# Interface swaps in an antibody Fv designed against an OmpR/PhoB-type domain

## The starting interface

The starting design was an antibody Fv modelled against an OmpR/PhoB-type domain-containing protein from Gammaproteobacteria. All structures and binding changes were computed, and none was measured at the bench.

Target sequence: MALTPLEFGVMRYLNAREGKAVSRSELLRDVWGTRYEGGSNVVDAVVRTLRKKLGDQAARVETVSGVGYRLRPGGQTSAASS

Starting design: VH: QVQLQESGPGLVAPSQSLSITCTVSGFSLTDHFVNWVRQPPGKGLEWLGMIFPAGFTLYNSALKSRLSISKDNSKSQVFLKMNSLHTDDTARYYCARTDGDSMAYWGQGTTLTVSS VL: DIVLTQSPASLSASVGETVTITCRASGNVRNYLAWYQQKQGKSPQLLVYSASNLADGVPSRFSGSGSGTQYSLKINSLQPEDFGSYYCQHSNSSPLTFGGGTKLEIK

The two are predicted to dock like this:
Amino acid sequence: MALTPLEFGVMRYLNAREGKAVSRSELLRDVWGTRYEGGSNVVDAVVRTLRKKLGDQAARVETVSGVGYRLRPGGQTSAASS
Amino acid sequence: QVQLQESGPGLVAPSQSLSITCTVSGFSLTDHFVNWVRQPPGKGLEWLGMIFPAGFTLYNSALKSRLSISKDNSKSQVFLKMNSLHTDDTARYYCARTDGDSMAYWGQGTTLTVSS
Amino acid sequence: DIVLTQSPASLSASVGETVTITCRASGNVRNYLAWYQQKQGKSPQLLVYSASNLADGVPSRFSGSGSGTQYSLKINSLQPEDFGSYYCQHSNSSPLTFGGGTKLEIK
């Protein structure tokens, strides 16, 4: 699959922090960069397109309500996924 | 010290499948990305794909329908499988560890010849 | 997919000369650009990462520069061990791609 620069950046960032929730603000700072001046809704848009590209593995990119996003370890799709 | 070593069948007939193993030492596959790269004789380098520490895989767009990358963290092994081989798949196959954004450590490569 | 076009494809030079190899990307790679050296019969070796940072153990006569879609590798005062092939590679997005290579030969 082909990932855009932002999709690839989010994927790498979450992989480095597997299992840990990462806020939208943290993703903006570290993936979009300190020069980005837009709102955090672009993070949600990128995660949406990334999930479409991940197909069967989309559930591994979890929304953590009130916090942000998290990468769940492989083979673990959790029955209680949000 | 970081080492990667590829091993494979050497010679395979067209239409069959390839399986190459990358055995690593000096680091954990749970901490580093591993790439597969090939080089046809006298030609340049071609990225085939990569496997993430967490197990996600990405593939070369032109080859994705024929490639599969997997690993066994406990055995320190990364696997490349390629189906429906053509003579054009004749190449030296490398595995390489990414540090940051670049492939800092390479295996010596293993040669695959696809011939009847 | 981002296509990396290297120039020149081959180059002859004498020991002591300074040479520059260029890599043009079909889209902005945001300095996610590496350079590799490959000597005949050997595995590639990382020279430069993030466009301009020398990898450990690489002599200071090598330097990388550029931004956006235009990148260069410069080799000052060529040594006999510098002859071989050079490749640029981006990691800005998936898929990762290499340039077509530049063969540097002794004149």

Binder residues carry the prefix H: (heavy) or L: (light), and target residues have none. Numbering is sequential along each chain rather than by an antibody scheme.

CDR-H2 covered a largely hydrophobic patch. H:Phe56 lay against Met11, Leu54, Gln57, Arg60 and Leu71, H:Phe52 met Met11 and Asn15 on a target helix, and the H:Ala54 backbone hydrogen-bonded to Asn15 and Arg60. H:Met50, H:Leu58 and L:Leu96 surrounded Phe8, while H:Asp101 in CDR-H3 formed a salt bridge with Arg12. In CDR-L3, L:Asn92 and L:Ser93 rested on Pro5, and L:Ser94 hydrogen-bonded to the backbones of Met1 and Leu3. Each subsequent design was built from, and compared with, the best so far, termed the working design.

## CDR-H2 and the surrounding loops

H:F33I/H:T57K left predicted binding essentially unchanged and was not kept. H:Phe33 in CDR-H1 had grazed Arg12, whereas isoleucine grazed Asn15, and H:Lys57, like the threonine, only brushed Met1. The pose shifted, with H:Phe56 trading contact with Arg60 for Met1 and H:Ala54 losing its hydrogen bond to Asn15.

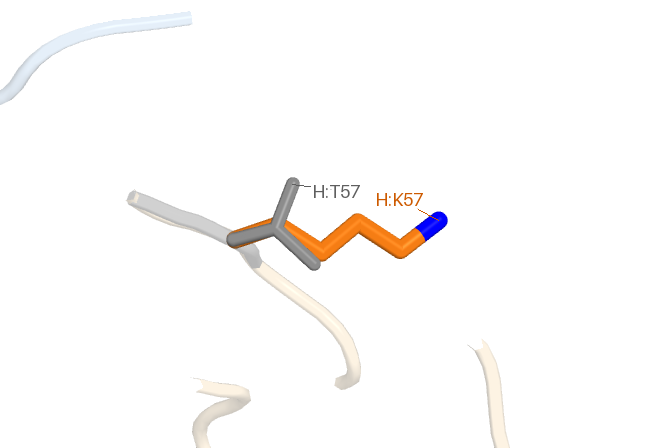
H:T57K, with the old binder laid onto the new pose, the old side chain gray and the new one orange; target residues, blue elsewhere, are too distant to be drawn. These views use one predicted model apiece and draw its polar contacts as dashes; the description keeps to bonds found in a majority of the models.

L:S93Y underperformed in silico. The serine had sat against Pro5, and with tyrosine the complex could not be placed reliably. A large ring may fit poorly beside the rigid proline.

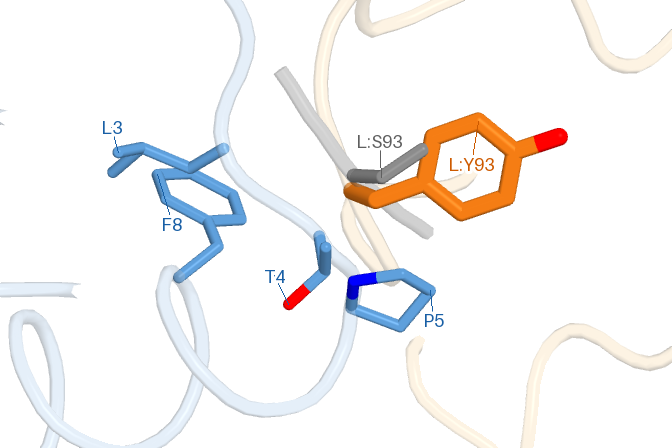
L:S93Y beside Leu3, Thr4, Pro5 and Phe8.

H:F56M/H:G100D gave stronger predicted binding and became the working design. H:Met56 kept the phenylalanine's partners, H:Asp100 made no persistent target contact, like the glycine before it, and framework H:Ser70 gained contact with Ala80. Flexible methionine may conform better to the surface around Met11, Leu54 and Leu71, although neither swap was tested alone.

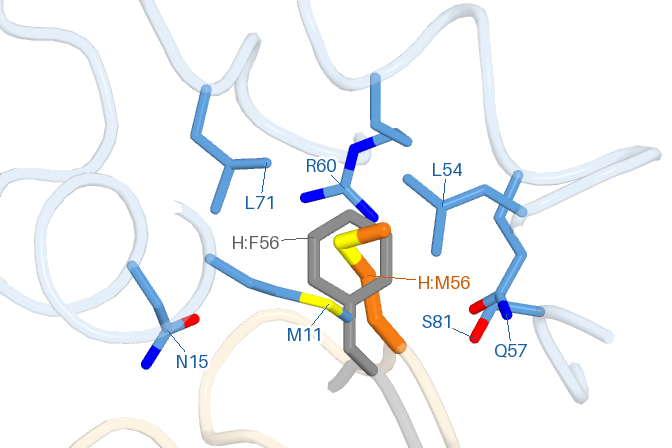
H:F56M among Met11, Leu54, Gln57, Arg60 and Leu71.

With H:F52L, predicted binding was weaker. Leucine still reached Met11 and Asn15, and the only contact lost was that of H:Ser70 with Ala80, so the contacts explained little. A flat ring may cover this helix better than a branched side chain.

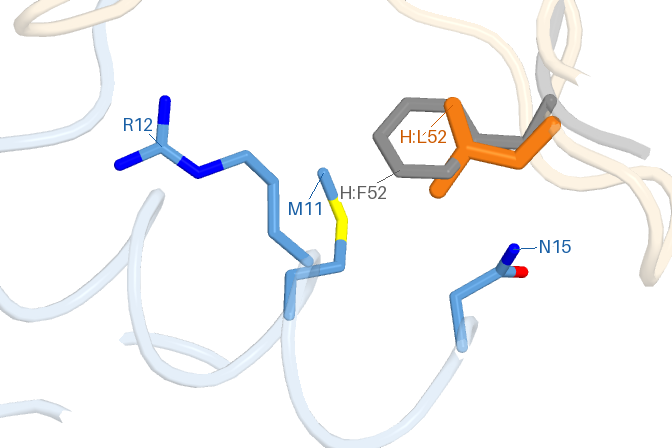
H:F52L facing Met11, Arg12 and Asn15.

H:F52L/L:V29I also underperformed the working design in silico. Here H:Leu52 retained Met11 but not Asn15, and H:Ser70 again left Ala80. Neither valine nor isoleucine at L:29 in CDR-L1 engaged the target, which pointed to the missing phenylalanine as the likelier cause.

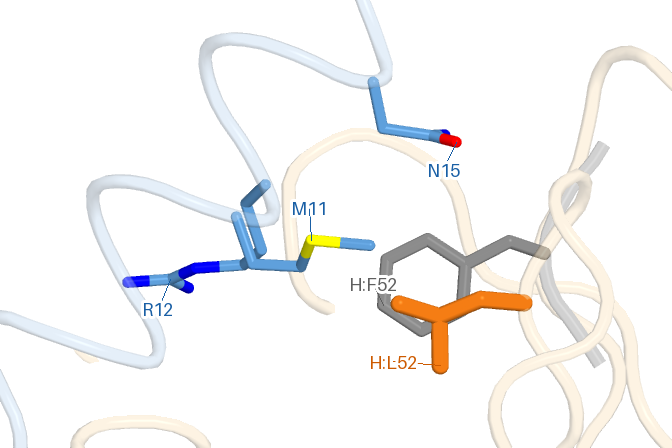
H:F52L in the paired design, with Met11, Arg12 and Asn15.

## The CDR-H2 turn and the light-chain edge

H:G55Y/H:D101E made predicted binding much weaker. H:Gly55 had skimmed Gln57 and Ser81, and H:Asp101 had paired with Arg12, but the variant yielded no dependable pose. Replacing glycine may have strained the turn, or the longer glutamate may have misaligned the salt bridge despite keeping its charge.

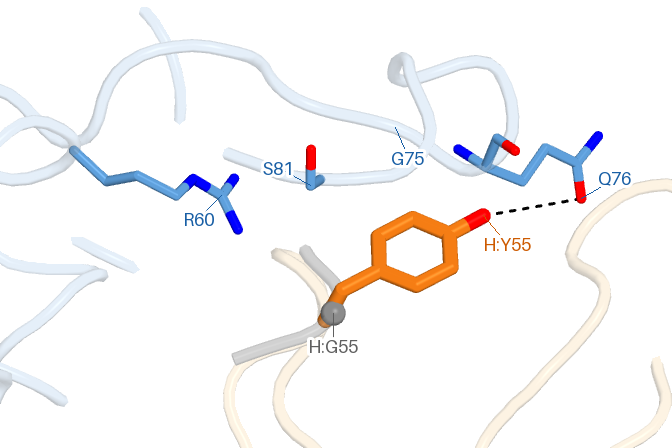
H:G55Y with Arg60, Gly75, Gln76 and Ser81.

Predicted binding was weaker for H:P53F. The proline had touched Asn15 only lightly, yet the binder's placement became uncertain without it. Its main role may have been to shape the loop between H:Phe52 and H:Ala54.

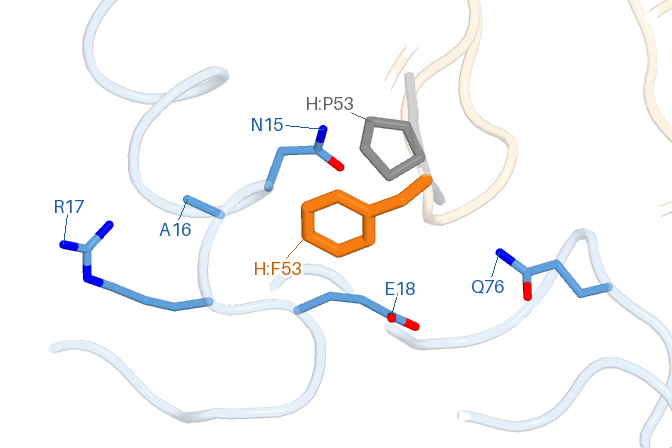
H:P53F near Asn15, Ala16, Arg17 and Glu18.

L:R30A/L:P95L underperformed by a wide margin in silico. L:Arg30 had lain near the like-charged Arg12, and L:Pro95 against Ala2. Any relief of repulsion was apparently outweighed, perhaps by loss of the proline's restraint on CDR-L3, but the modelled complex was too uncertain to tell.

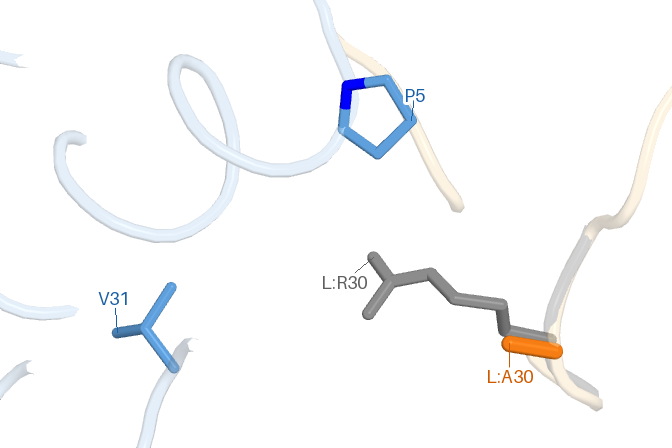
L:R30A, with the variant laid onto the earlier design's pose and Pro5 and Val31 drawn.

H:A54K sharply weakened predicted binding. The alanine's backbone had hydrogen-bonded to Arg60, and no trustworthy arrangement emerged with lysine. A long, positive side chain may crowd this close approach or be repelled by Arg60, even with Glu18 nearby.

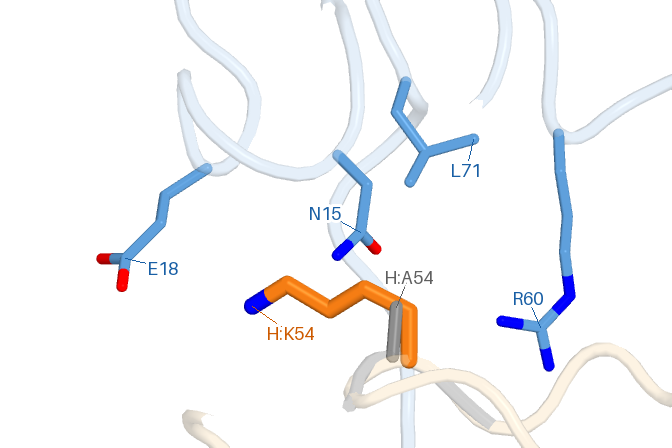
H:A54K with Asn15, Glu18, Arg60 and Leu71.

For L:S91I/L:S94Y, predicted binding was far weaker. L:Ser91 had brushed Phe8 and Arg12, while L:Ser94 had contacted Leu3 and Phe8 and shared a backbone hydrogen bond with Leu3. The variant's pose was unresolved, but added bulk at either position could have held CDR-L3 away from the target.

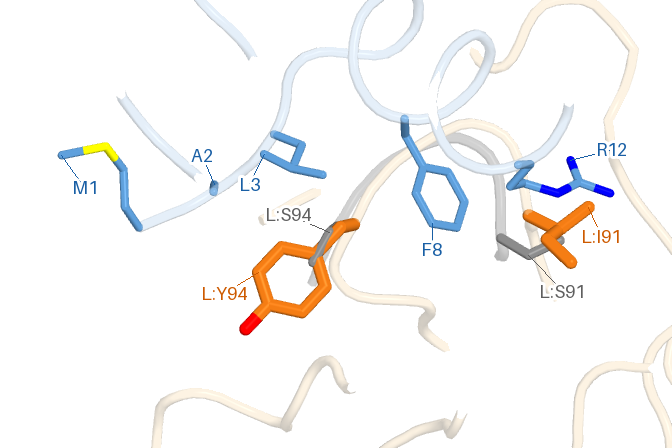
L:S91I/L:S94Y with Met1, Ala2, Leu3, Phe8 and Arg12.

## The loops facing Arg12 and the target's N-terminus

H:H32Y/L:S94A outperformed the working design in silico and replaced it. L:Ala94 preserved the backbone bond to Leu3 and the contacts with Leu3 and Phe8, nonpolar neighbors that may suit a methyl group better than a hydroxyl. Neither residue at H:32 touched the target consistently. Elsewhere, H:Ala54 settled against Asn15, the H:Asp100 backbone bonded to Arg12, and H:Ser70 lost Ala80. The gain could not be assigned to either swap alone.

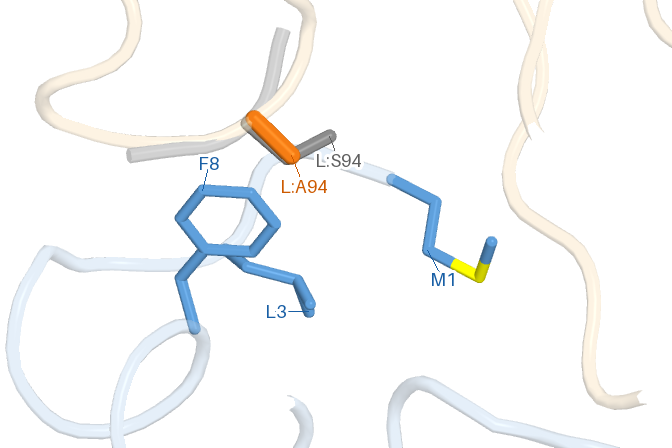
L:S94A beside Met1, Leu3 and Phe8.

H:F33L produced much stronger predicted binding and was carried forward. The phenylalanine had leaned on Arg12, whereas leucine made no lasting target contact, so new contacts did not account for the gain. Leucine may have left more room around Arg12 while still supporting the neighboring loops. Isoleucine had brought no benefit earlier, but it branches differently and had been paired with H:T57K in the starting design.

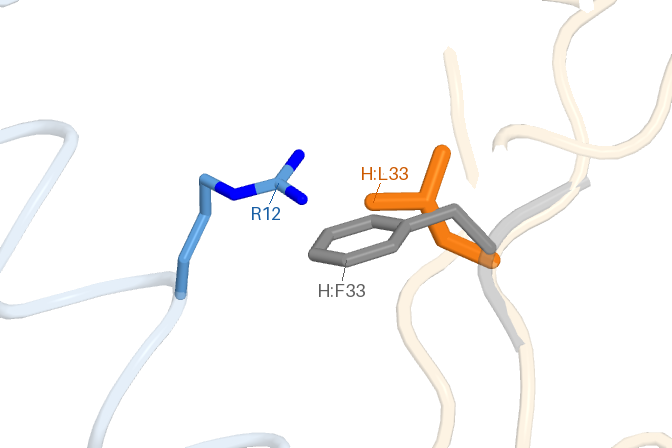
H:F33L next to Arg12.

H:D101H/L:A94Q greatly underperformed the new working design in silico. Histidine still touched Arg12 but lacked the aspartate's salt bridge. Glutamine hydrogen-bonded to the Leu3 backbone, but the alanine's backbone-to-backbone bond and its nonpolar contacts with Leu3 and Phe8 were gone. Although the L:Ser91 backbone gained a bond to Arg12, H:Ala54 and H:Met56 withdrew from Asn15, and H:Thr57 lost its hydrogen bond to Gln57. Lost charge pairing and added bulk could both have contributed.

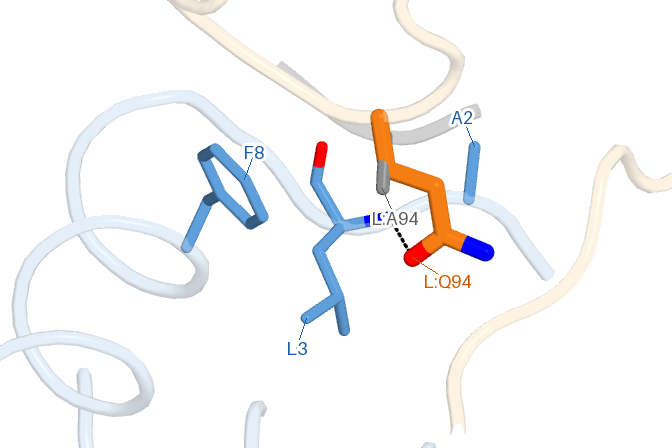
L:A94Q with Ala2, Leu3 and Phe8.

With L:R30V/L:S93W, predicted binding was much weaker. Valine gave up the arginine's glancing contact with Pro5, while tryptophan kept the serine's contact with Pro5 and extended to Thr4. These contacts did not explain the decline, though the earlier tyrosine result also suggested that large rings fit poorly at L:93.

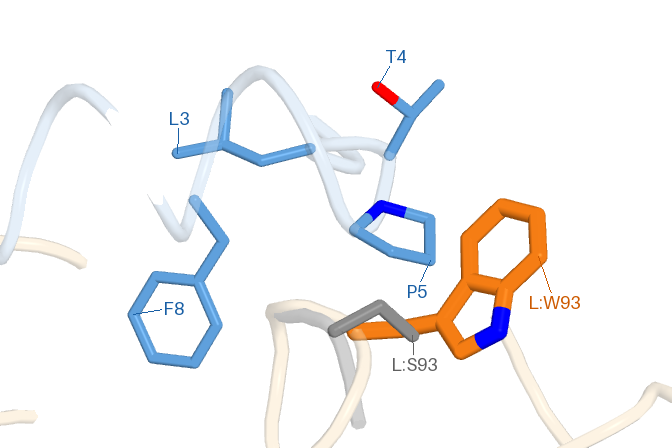
L:S93W beside Leu3, Thr4, Pro5 and Phe8.

## CDR-H2 against the target helix

H:F52N/H:A54H underperformed heavily in silico. H:Phe52 had covered Met11, Arg12 and Asn15, and H:Ala54 had fitted against Asn15 and Glu18 while bonding to Arg60. No reliable complex was obtained. Asparagine offers little nonpolar surface and histidine needs more room than alanine, so either swap could have been responsible.

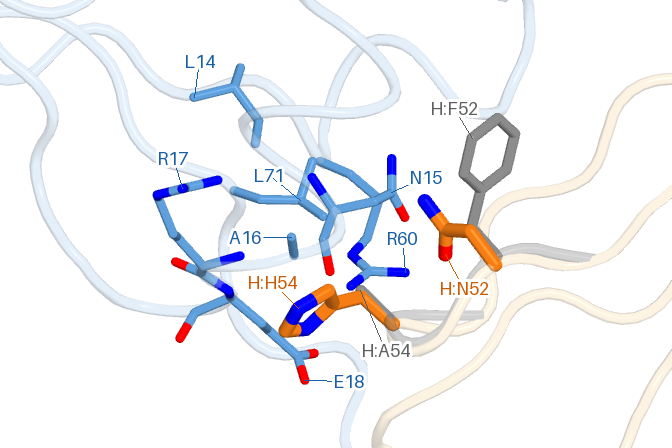
H:F52N/H:A54H, with the variant laid onto the earlier design's pose, near Leu14, Asn15, Glu18, Arg60 and Leu71.

H:F52W/L:N92D led to weaker predicted binding. Tryptophan kept the phenylalanine's partners and added Phe8, and L:Asp92 stayed on Pro5 as asparagine had. L:Tyr32 came to touch and hydrogen-bond with Arg12, but the positive L:Arg30 also approached Arg12, and H:Ala54 lost Asn15. The rearrangement may have cost more than the extra contacts returned, though the two swaps were not separated.

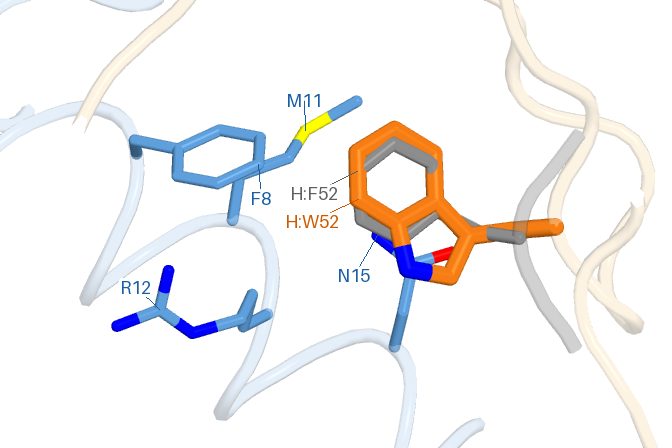
H:F52W facing Phe8, Met11, Arg12 and Asn15.

## The whole interface

The best design overall combined H:H32Y/H:F33L/H:F56M/H:G100D/L:S94A. Its interface was confidently modelled, and its predicted binding was much stronger than that of the starting design.

Final design: VH: QVQLQESGPGLVAPSQSLSITCTVSGFSLTDYLVNWVRQPPGKGLEWLGMIFPAGMTLYNSALKSRLSISKDNSKSQVFLKMNSLHTDDTARYYCARTDDDSMAYWGQGTTLTVSS VL: DIVLTQSPASLSASVGETVTITCRASGNVRNYLAWYQQKQGKSPQLLVYSASNLADGVPSRFSGSGSGTQYSLKINSLQPEDFGSYYCQHSNSAPLTFGGGTKLEIK

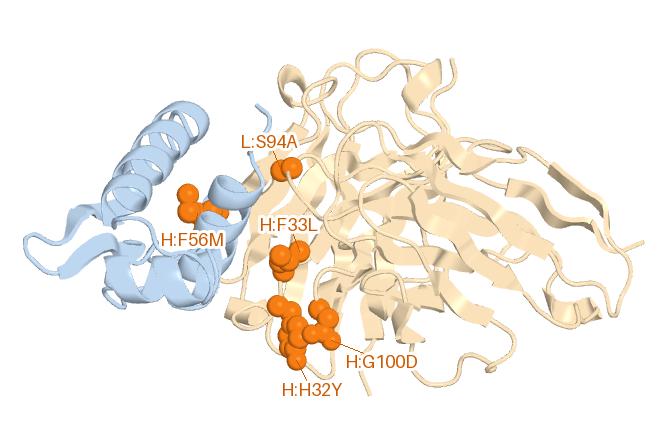
The final complex, with the target pale blue, the binder pale orange and side chains that differ from the start as orange spheres.

The predictions favored a nonpolar core with small residues at its tight edges. H:Met50, H:Leu58 and L:Leu96, which were never varied, enclosed Phe8. Phenylalanine was preferred at H:52 against the helix, and flexible methionine at H:56 suited the Met11, Leu54 and Leu71 patch. Alanines at H:54 and L:94 accommodated backbone hydrogen bonds to Arg60 and Leu3, respectively, H:Thr57 bonded to Gln57, and H:Asp101 supplied a short acidic partner for Arg12. Just outside the contact surface, leucine was strongly favored over phenylalanine at H:33, the only gain traced to a single swap.

The predictions disfavored bulky residues at H:54, L:93 and L:94, and replacement of H:Phe52 or H:Pro53. They also favored keeping H:Gly55, H:Asp101 and L:Pro95, although the evidence for these positions, as for L:94, came only from paired swaps.